Mutational analysis of a minibinder against D,D-heptose 1,7-bisphosphate phosphatase

A tryptophan in a surface loop marks one edge of the site examined on D,D-heptose 1,7-bisphosphate phosphatase from Rhodobacterales. From there the site runs across a short strand to helices bearing both small nonpolar and charged side chains. Every structure and outcome described here reflects a computer model's reading of the interface, and none was measured in a laboratory.

Target sequence: MLRPALFLDRDGVVNEETNFCHRPEDFHPRKGIFDLVRLARNAGRSVIVVTNQSGIARGLFDEKIYAALTTHMLRLFEQKGAALTDVLHCPYHPEAPLAQYRVDHSWRKPRPGMILEARDRHGLDLAASALIGDRPSDIGAAQAAGLEAACLVGTTLSPEAPRPRRFAVAPDIVAASRWYADLLAKGQGG

Starting binder sequence: MKKLSPEELEARRAKRAEEFKKAFLEYLKKTGLEANDKNRKLFFRASRSAPFIDPGMTPEERNRDFAELDRYFAEEVREARRR

Folding the sequences together gives this model.
Amino acid sequence: MLRPALFLDRDGVVNEETNFCHRPEDFHPRKGIFDLVRLARNAGRSVIVVTNQSGIARGLFDEKIYAALTTHMLRLFEQKGAALTDVLHCPYHPEAPLAQYRVDHSWRKPRPGMILEARDRHGLDLAASALIGDRPSDIGAAQAAGLEAACLVGTTLSPEAPRPRRFAVAPDIVAASRWYADLLAKGQGG
Amino acid sequence: MKKLSPEELEARRAKRAEEFKKAFLEYLKKTGLEANDKNRKLFFRASRSAPFIDPGMTPEERNRDFAELDRYFAEEVREARRR
Repeated sequence: MLRPALFLDRDGVVNEETNFCHRPEDFHPRKGIFDLVRLARNAGRSVIVVTNQSGIARGLFDEKIYAALTTHMLRLFEQKGAALTDVLHCPYHPEAPLAQYRVDHSWRKPRPGMILEARDRHGLDLAASALIGDRPSDIGAAQAAGLEAACLVGTTLSPEAPRPRRFAVAPDIVAASRWYADLLAKGQGG
Repeated sequence: MKKLSPEELEARRAKRAEEFKKAFLEYLKKTGLEANDKNRKLFFRASRSAPFIDPGMTPEERNRDFAELDRYFAEEVREARRR
């Protein structure tokens, strides 16, 4: 039986946005994020982080630095009883200064490639899944991947932008968590 | 995308295995963490990305490749601890 998932953007959702966060000392979990992950896990959902990391394409940090920070994040979330199922990143950018990363890659949000890869790795039911992100590109990736629901945190989405069937805006992670809890209680995705 | 020969796939796996081993040992040295299966599994999960995916692999082939690589490094970690 395929399992629904909660997909999360990293920067601006899991951790506070500090632009090209790559050092553990700069990684500050957002208020309410551990409770959100626990909510999803307690409801039997996989919780998967999908993040654009064009800082790698720009040469600001490399894959080794990214892996070390991400291991720090995974350890921290485990320690908080809020274990993350998986994390995927896109190091590519079509205008990357570094030639090996200069690709218009299907993983770069708003394209759905990371969500589809997570589906294949974990046997996920995307049509019953949800995403919480802080940028229009997160919502676009969710829609392109066929997710049922998405919530945009801390900003608005233009009326014309594509979005999943169930879409909401929330001011912060705590509010997004209430939206997600409501989805779970009503059997409306998540 | 171009499908890789069995020999090209094996060469890529060997290169990835060596790169992962170096990166993981460097990470342990910098953090002071023990060389154990928990730390290896977390670092391996953190390291799986588009650069890890070979063109022409099915999802099932990718999952098996990850599992074999994971098992390979579990054995390398245990051998490193015994030394």

The 83-residue binder met the site with three helices and their connecting loops. Each candidate was made from the best design so far, called the reference, and compared with it. All mutations were in the binder, whose residues are spelled out in full; three-letter names such as Trp107 denote the target.

The first candidate changed alanine 50 to valine and proline 59 to leucine. The loop alanine had rested against Tyr92 and Trp107, and the proline, in the third helix, against Asp120. Computed binding went down, and the binder could not be placed reliably. Either larger side chain may have crowded its neighbors.

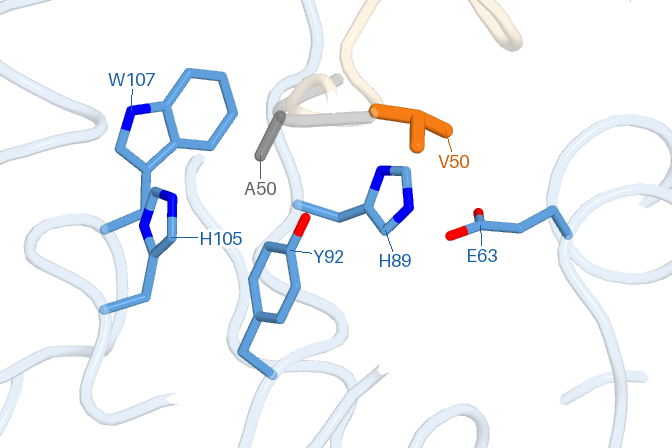
Alanine 50 to valine near Tyr92 and Trp107, with the old side chain in gray, the new one in orange and target residues in blue. Throughout, dashed lines are the polar contacts of just the one model drawn; some don't hold up in repeat predictions, and the text doesn't count them.

In the second helix, phenylalanine 43 to alanine was paired with arginine 45 to histidine. The phenylalanine had covered Ala67, while the arginine lay along Leu74 and Asp86 and hydrogen-bonded to the Leu84 backbone. The modelled interface deteriorated sharply, leaving no dependable arrangement. Loss of the aromatic ring's nonpolar cover was one plausible cause.

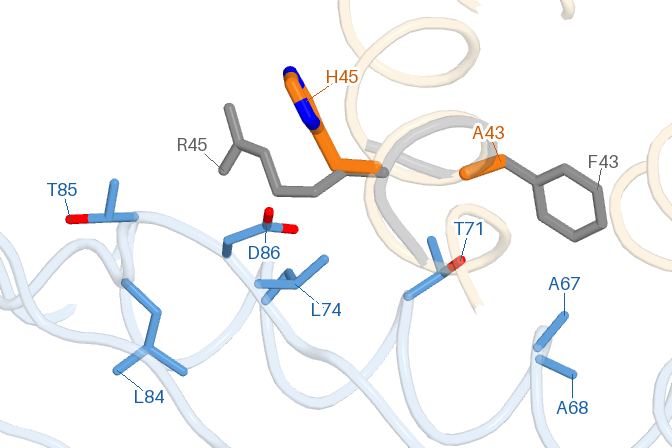
Phenylalanine 43 to alanine and arginine 45 to histidine, with Ala67, Leu74, Leu84 and Asp86.

Alanine 50 to valine was tried again, now with lysine 38 to glutamate, whose original side chain formed a salt bridge with Glu78. The pair was predicted to destabilize the complex. The glutamate put a negative charge near Glu78, which took binder arginine 45 as a partner instead, and the valine only grazed His89 and Trp107. Charge repulsion and looser loop packing may both have contributed.

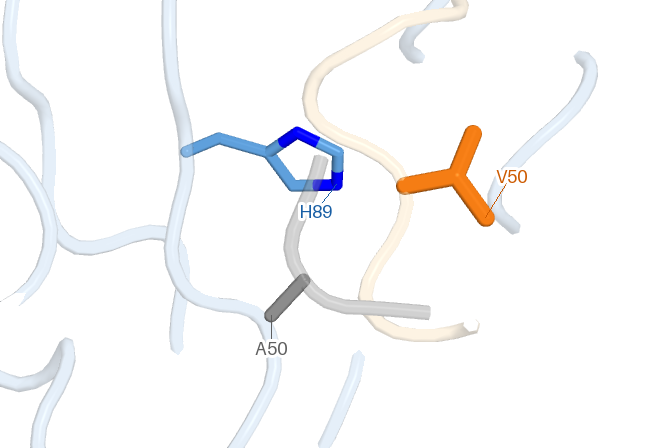
Alanine 50 to valine near His89, with the old binder laid onto the new pose.

Another candidate combined asparagine 39 to glutamate with phenylalanine 43 to asparagine, altering the residues that hydrogen-bonded to Arg75 and covered Ala67. Computed binding fell steeply, and the binder's position became uncertain. Glutamate could in principle have paired with Arg75, but any such benefit was perhaps outweighed by a polar amide facing a nonpolar patch.

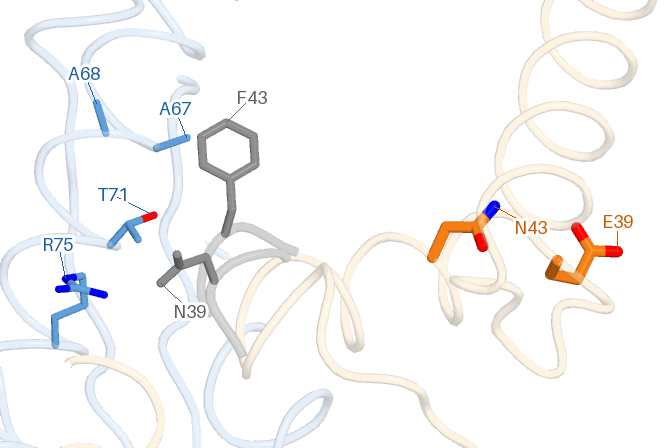
Asparagine 39 to glutamate and phenylalanine 43 to asparagine, laid onto the earlier pose beside Ala67 and Arg75.

Arginine 45 to lysine, alanine 46 to glutamine and arginine 48 to proline came together in the second helix. Arginine 45 had touched Leu74 and Asp86, the alanine sat against Ala67 and Thr70, and arginine 48 formed a salt bridge with Asp86 while lying close to Arg121. The combination was predicted to destabilize the complex severely, and no trustworthy pose emerged. Proline probably disturbed the helix, and glutamine may not have fitted the alanine's space.

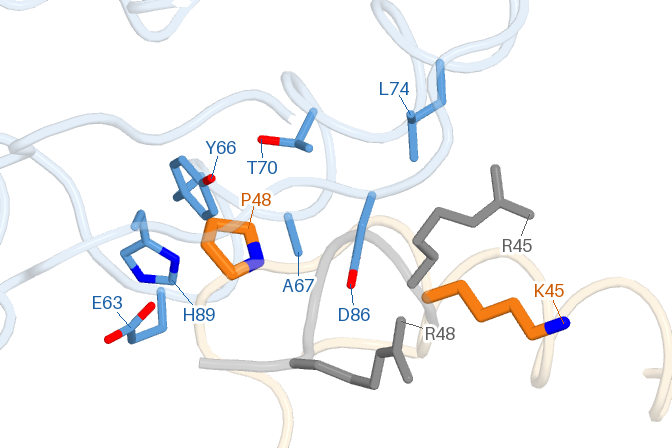
Arginine 45 to lysine and arginine 48 to proline, laid onto the earlier pose near Leu74, Asp86 and His89.

Arginine 48 to glycine was then combined with proline 51 to phenylalanine. The arginine was the salt-bridge partner of Asp86, and the loop proline only brushed Glu63 and Tyr92. The modelled interface deteriorated. New contacts could not be assigned with confidence, but glycine cannot form a salt bridge, and removing proline may have loosened the loop.

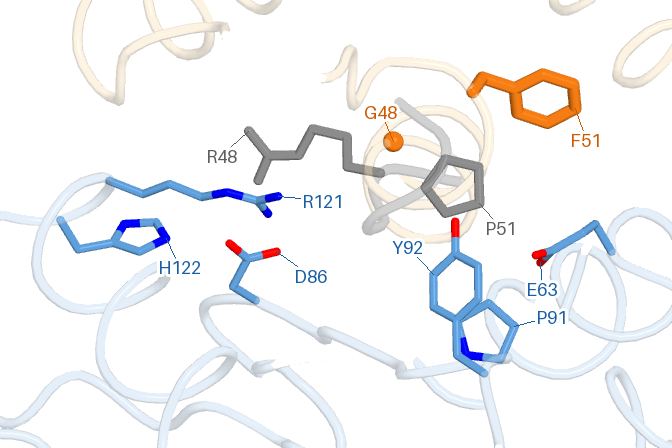
Arginine 48 to glycine and proline 51 to phenylalanine, with Glu63, Asp86, Tyr92 and Arg121.

Phenylalanine 43 to methionine and arginine 45 to glutamine revisited the contacts with Ala67 and with Leu74, Leu84 and Asp86. Computed binding dropped a long way, and the model settled on no clear placement. Methionine is nonpolar, so the ring's shape may have mattered as well, although position 43 was never changed alone.

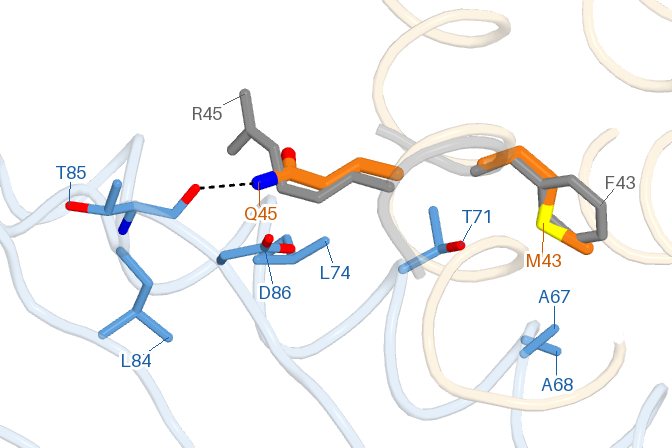
Phenylalanine 43 to methionine and arginine 45 to glutamine, with Ala67, Thr71, Leu74 and Asp86.

The next candidate carried serine 49 to tyrosine, arginine 62 to aspartate and asparagine 63 to tyrosine. The serine had hydrogen-bonded to the backbone and side chain of His89, the arginine formed salt bridges with Glu117 and Asp120, and the asparagine skimmed Asp120 and Arg121. A large deterioration of the modelled interface followed, with no credible pose. Aspartate would be repelled by the acidic pair, and tyrosine was probably too bulky beside His89.

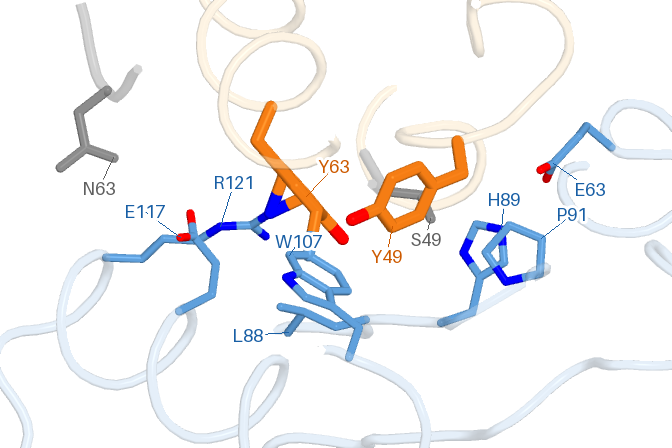
Serine 49 to tyrosine and asparagine 63 to tyrosine, with His89, Trp107, Glu117 and Arg121.

Alanine 46 to glycine and proline 59 to phenylalanine changed the residues resting on Ala67 and Thr70 and on Asp120, respectively. Computed binding went down markedly, and the docking was unresolved. Glycine removes a packing methyl group and tends to weaken helices, while an aromatic ring may have been a poor neighbor for Asp120.

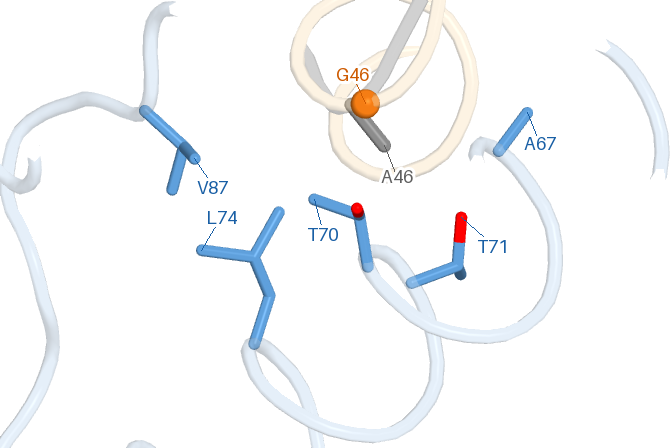
Alanine 46 to glycine, facing Ala67, Thr70 and Thr71.

Asparagine 39 to aspartate and proline 59 to glutamate placed acids at the positions that touched Arg75 and Asp120. They were predicted to destabilize the complex strongly, and the resulting pose was unreliable. Repulsion between the glutamate and Asp120 was possible, as was the loss of proline's compact, rigid shape.

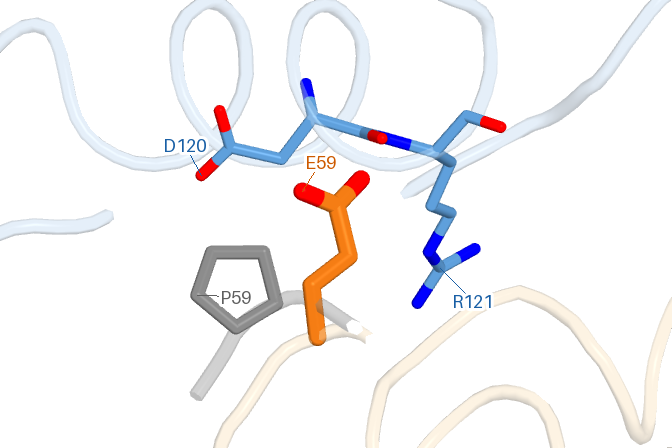
Proline 59 to glutamate, laid onto the earlier pose near Asp120 and Arg121.

Two first-helix mutations, alanine 23 to tyrosine and glutamate 26 to aspartate, accompanied proline 59 to phenylalanine. The alanine had leaned on Lys64, the glutamate formed a salt bridge with it, and the proline met Asp120. Computed binding declined, without a well-defined complex to inspect. The shorter acid may have reached Lys64 less easily, or either new ring may have been obstructive.

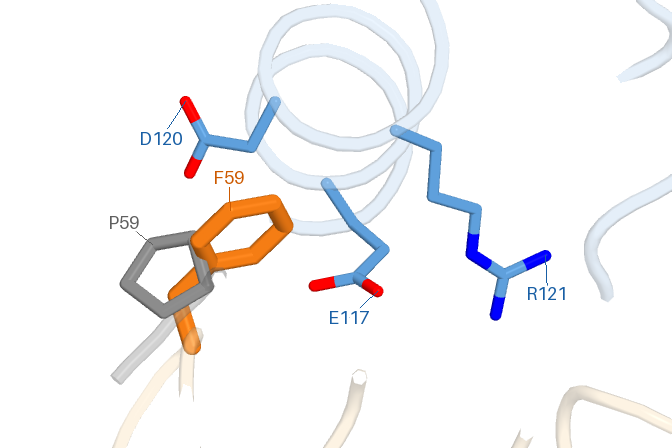
Proline 59 to phenylalanine, with Glu117, Asp120 and Arg121.

Arginine 45 to isoleucine was paired with serine 49 to glycine. The arginine had contacted Leu74, Asp86 and the Leu84 backbone, and the serine had hydrogen-bonded to His89. The modelled interface improved greatly, and this candidate became the reference. Isoleucine packed against Leu74, glycine made a backbone-to-backbone hydrogen bond with His89, and binder proline 51 settled against Tyr92 and His105. A branched hydrocarbon probably suited Leu74, while the absent side chain may have let the helix approach the strand; the two effects were not separated.

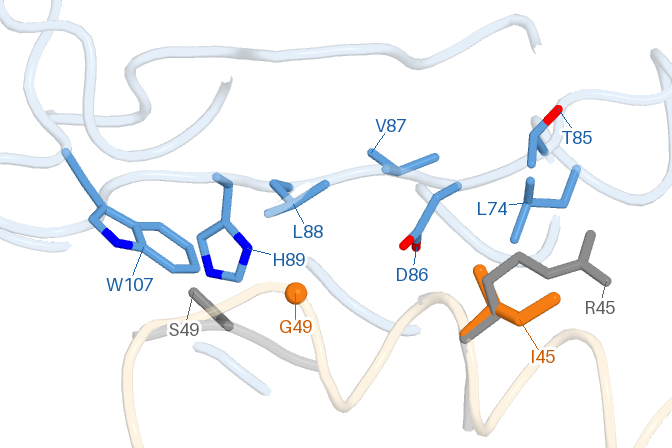
Arginine 45 to isoleucine and serine 49 to glycine, with Leu74, Asp86, His89 and Trp107.

On that background, leucine 33 to tryptophan and glycine 49 to leucine altered a loop residue lying against Arg75 and the backbone partner of His89. Computed binding fell heavily, and no convincing placement remained. Like the earlier tyrosine, leucine probably needed more room than position 49 offered, though the tryptophan could also have interfered.

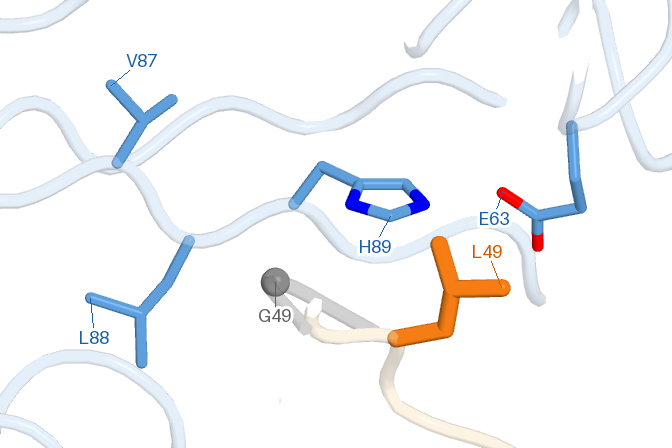
Glycine 49 to leucine, with Glu63, Val87, Leu88 and His89.

Asparagine 36 to threonine and aspartate 54 to leucine changed loop residues that had no persistent contact with the target. The pair was predicted to stabilize the complex and was carried forward in a new reference. Neither new residue engaged the target steadily. Elsewhere, binder alanine 50 moved from His89 onto Tyr92 and Trp107, and isoleucine 53 met Trp107, while glycine 49 lost its bond to His89 and proline 51 left His105. The contacts did not clearly explain the gain, which may have come from altered loop shape.

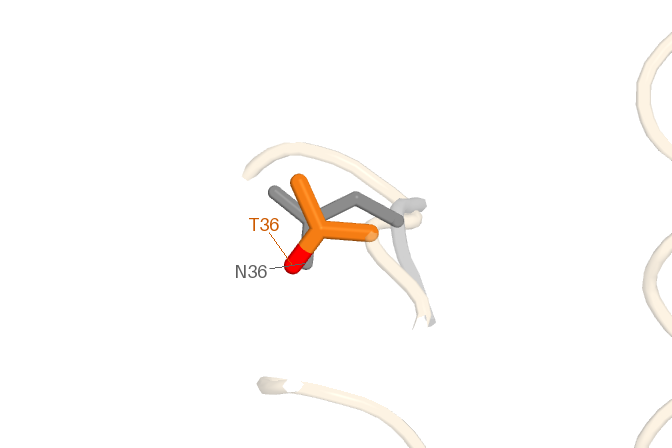
Asparagine 36 to threonine, with no target residue close enough to be drawn.

Tyrosine 27 to arginine and leucine 42 to isoleucine followed. The first-helix tyrosine had covered Ala68 and Thr71, and the second-helix leucine lay against Leu74 and Arg75. The modelled interface deteriorated badly, and the binding geometry was left in doubt. Arginine likely replaced the ring's flat packing surface poorly, and isoleucine's earlier branching may have spoiled the fit.

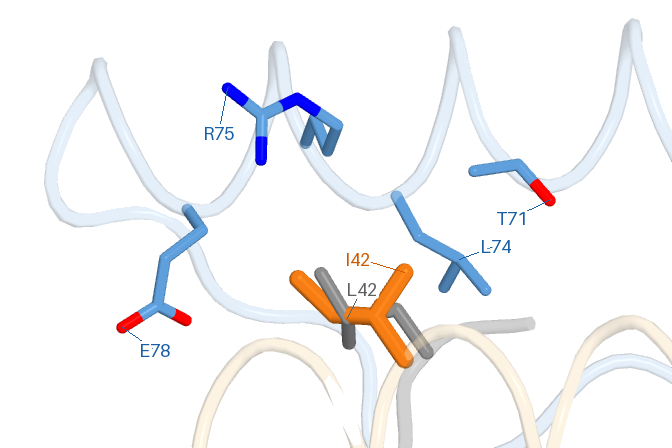
Leucine 42 to isoleucine, with Thr71, Leu74, Arg75 and Glu78.

Isoleucine 45 to lysine and arginine 48 to glutamine changed the Leu74 contact and the Asp86 salt bridge together. Computed binding went down substantially. The lysine lay along Leu74, Thr85 and Asp86 and hydrogen-bonded to the backbones of Leu84 and Thr85, the glutamine hydrogen-bonded to Arg121, and binder alanine 23 touched Lys64. These additions apparently did not compensate for losing the salt bridge and the branched nonpolar side chain, even with the like-charge approach to Arg121 removed.

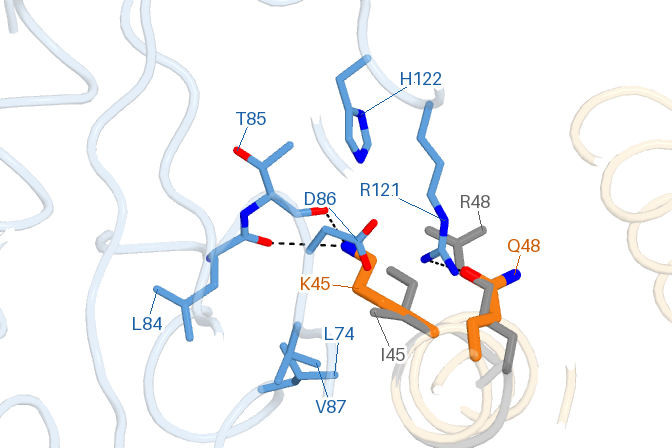
Isoleucine 45 to lysine and arginine 48 to glutamine, with Leu74, Thr85, Asp86 and Arg121.

Asparagine 39 to aspartate was next combined with proline 59 to asparagine, at the positions contacting Arg75 and Asp120. The prediction was a major destabilization of the complex, with no secure pose. Because asparagine is neutral, repulsion from Asp120 could not account for every decline involving position 59. A need for proline's shape, or for a neutral amide at 39, remained possible.

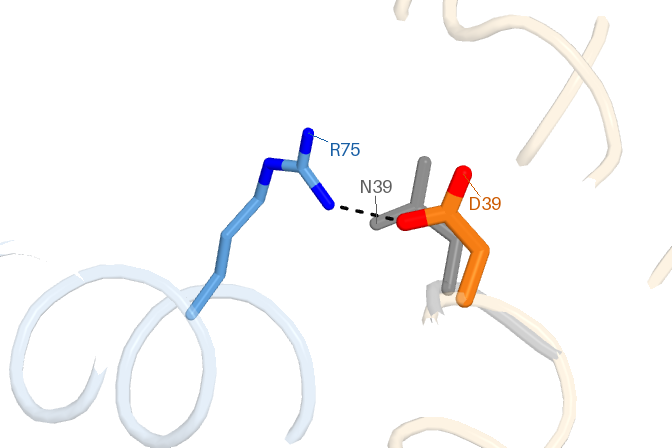
Asparagine 39 to aspartate beside Arg75.

Lysine 30 to alanine, serine 47 to lysine and phenylalanine 66 to leucine altered one residue in each helix. The original lysine had no lasting target contact, the serine grazed Ala67, and the phenylalanine rested on Arg121. Computed binding went up, and all three mutations were kept. The new residues had much the same contacts as the old. However, binder arginine 48 gained a hydrogen bond to the Thr85 backbone, glycine 49 regained its bond with His89, and proline 51 reached Trp107. Alanine 46 left Thr71, and alanine 50 left Tyr92 and Trp107. A small repositioning of the binder may have been responsible, but no single mutation could be credited.

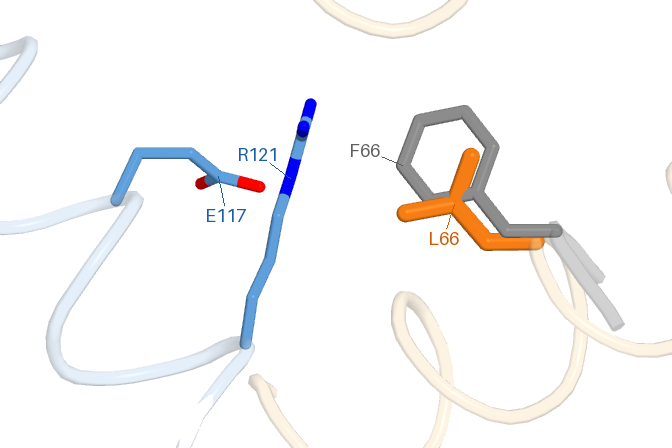
Phenylalanine 66 to leucine, with Glu117 and Arg121.

That candidate was the best overall, with a confidently modelled interface and computed binding far above that of the starting design. It retained threonine 36, isoleucine 45, glycine 49 and leucine 54 from earlier references, along with alanine 30, lysine 47 and leucine 66.

Final binder sequence: MKKLSPEELEARRAKRAEEFKKAFLEYLKATGLEATDKNRKLFFIAKRGAPFILPGMTPEERNRDLAELDRYFAEEVREARRR

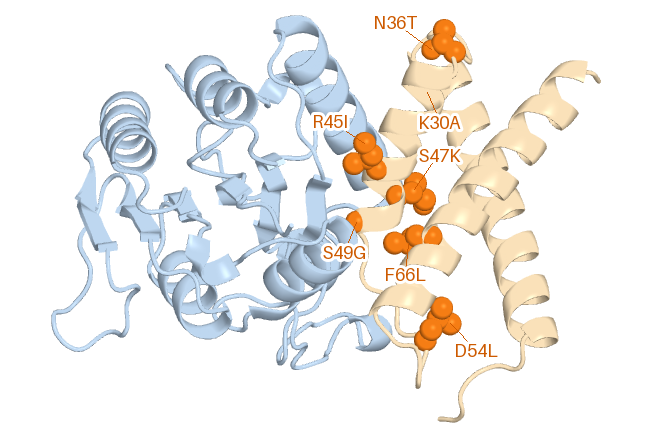
The whole final complex, with the target in pale blue, the binder in pale orange and side chains that differ from the start as orange spheres.

For this target, the predictions favored a nonpolar binder face against the helix running from Ala67 to Arg75: aromatic rings at 27 and 43, leucines at 33 and 42, a small alanine at 46 and isoleucine at 45 against Leu74. They favored glycine at 49, where the backbone could bond to His89, followed by alanine 50 and a proline at 51 that packed against Pro91, Tyr92 and Trp107. Around this core, the preferred design had glutamate 26 opposite Lys64, asparagine 39 at Arg75, arginine 48 at Asp86 and arginine 62 between Glu117 and Asp120. Proline 59 and asparagine 63 met Asp120, and leucine sufficed at 66 against Arg121.

The predictions disfavored candidates with added bulk at 46, 49 or 50, acids at 38, 39 or 62, or replacements for the rings at 27 and 43, arginine 48 or proline 59. Since mutations were always tested in combination, these position-level preferences remain inferences. Overall, the models favored close backbone approach and matched side-chain shape and charge over simply adding hydrogen bonds.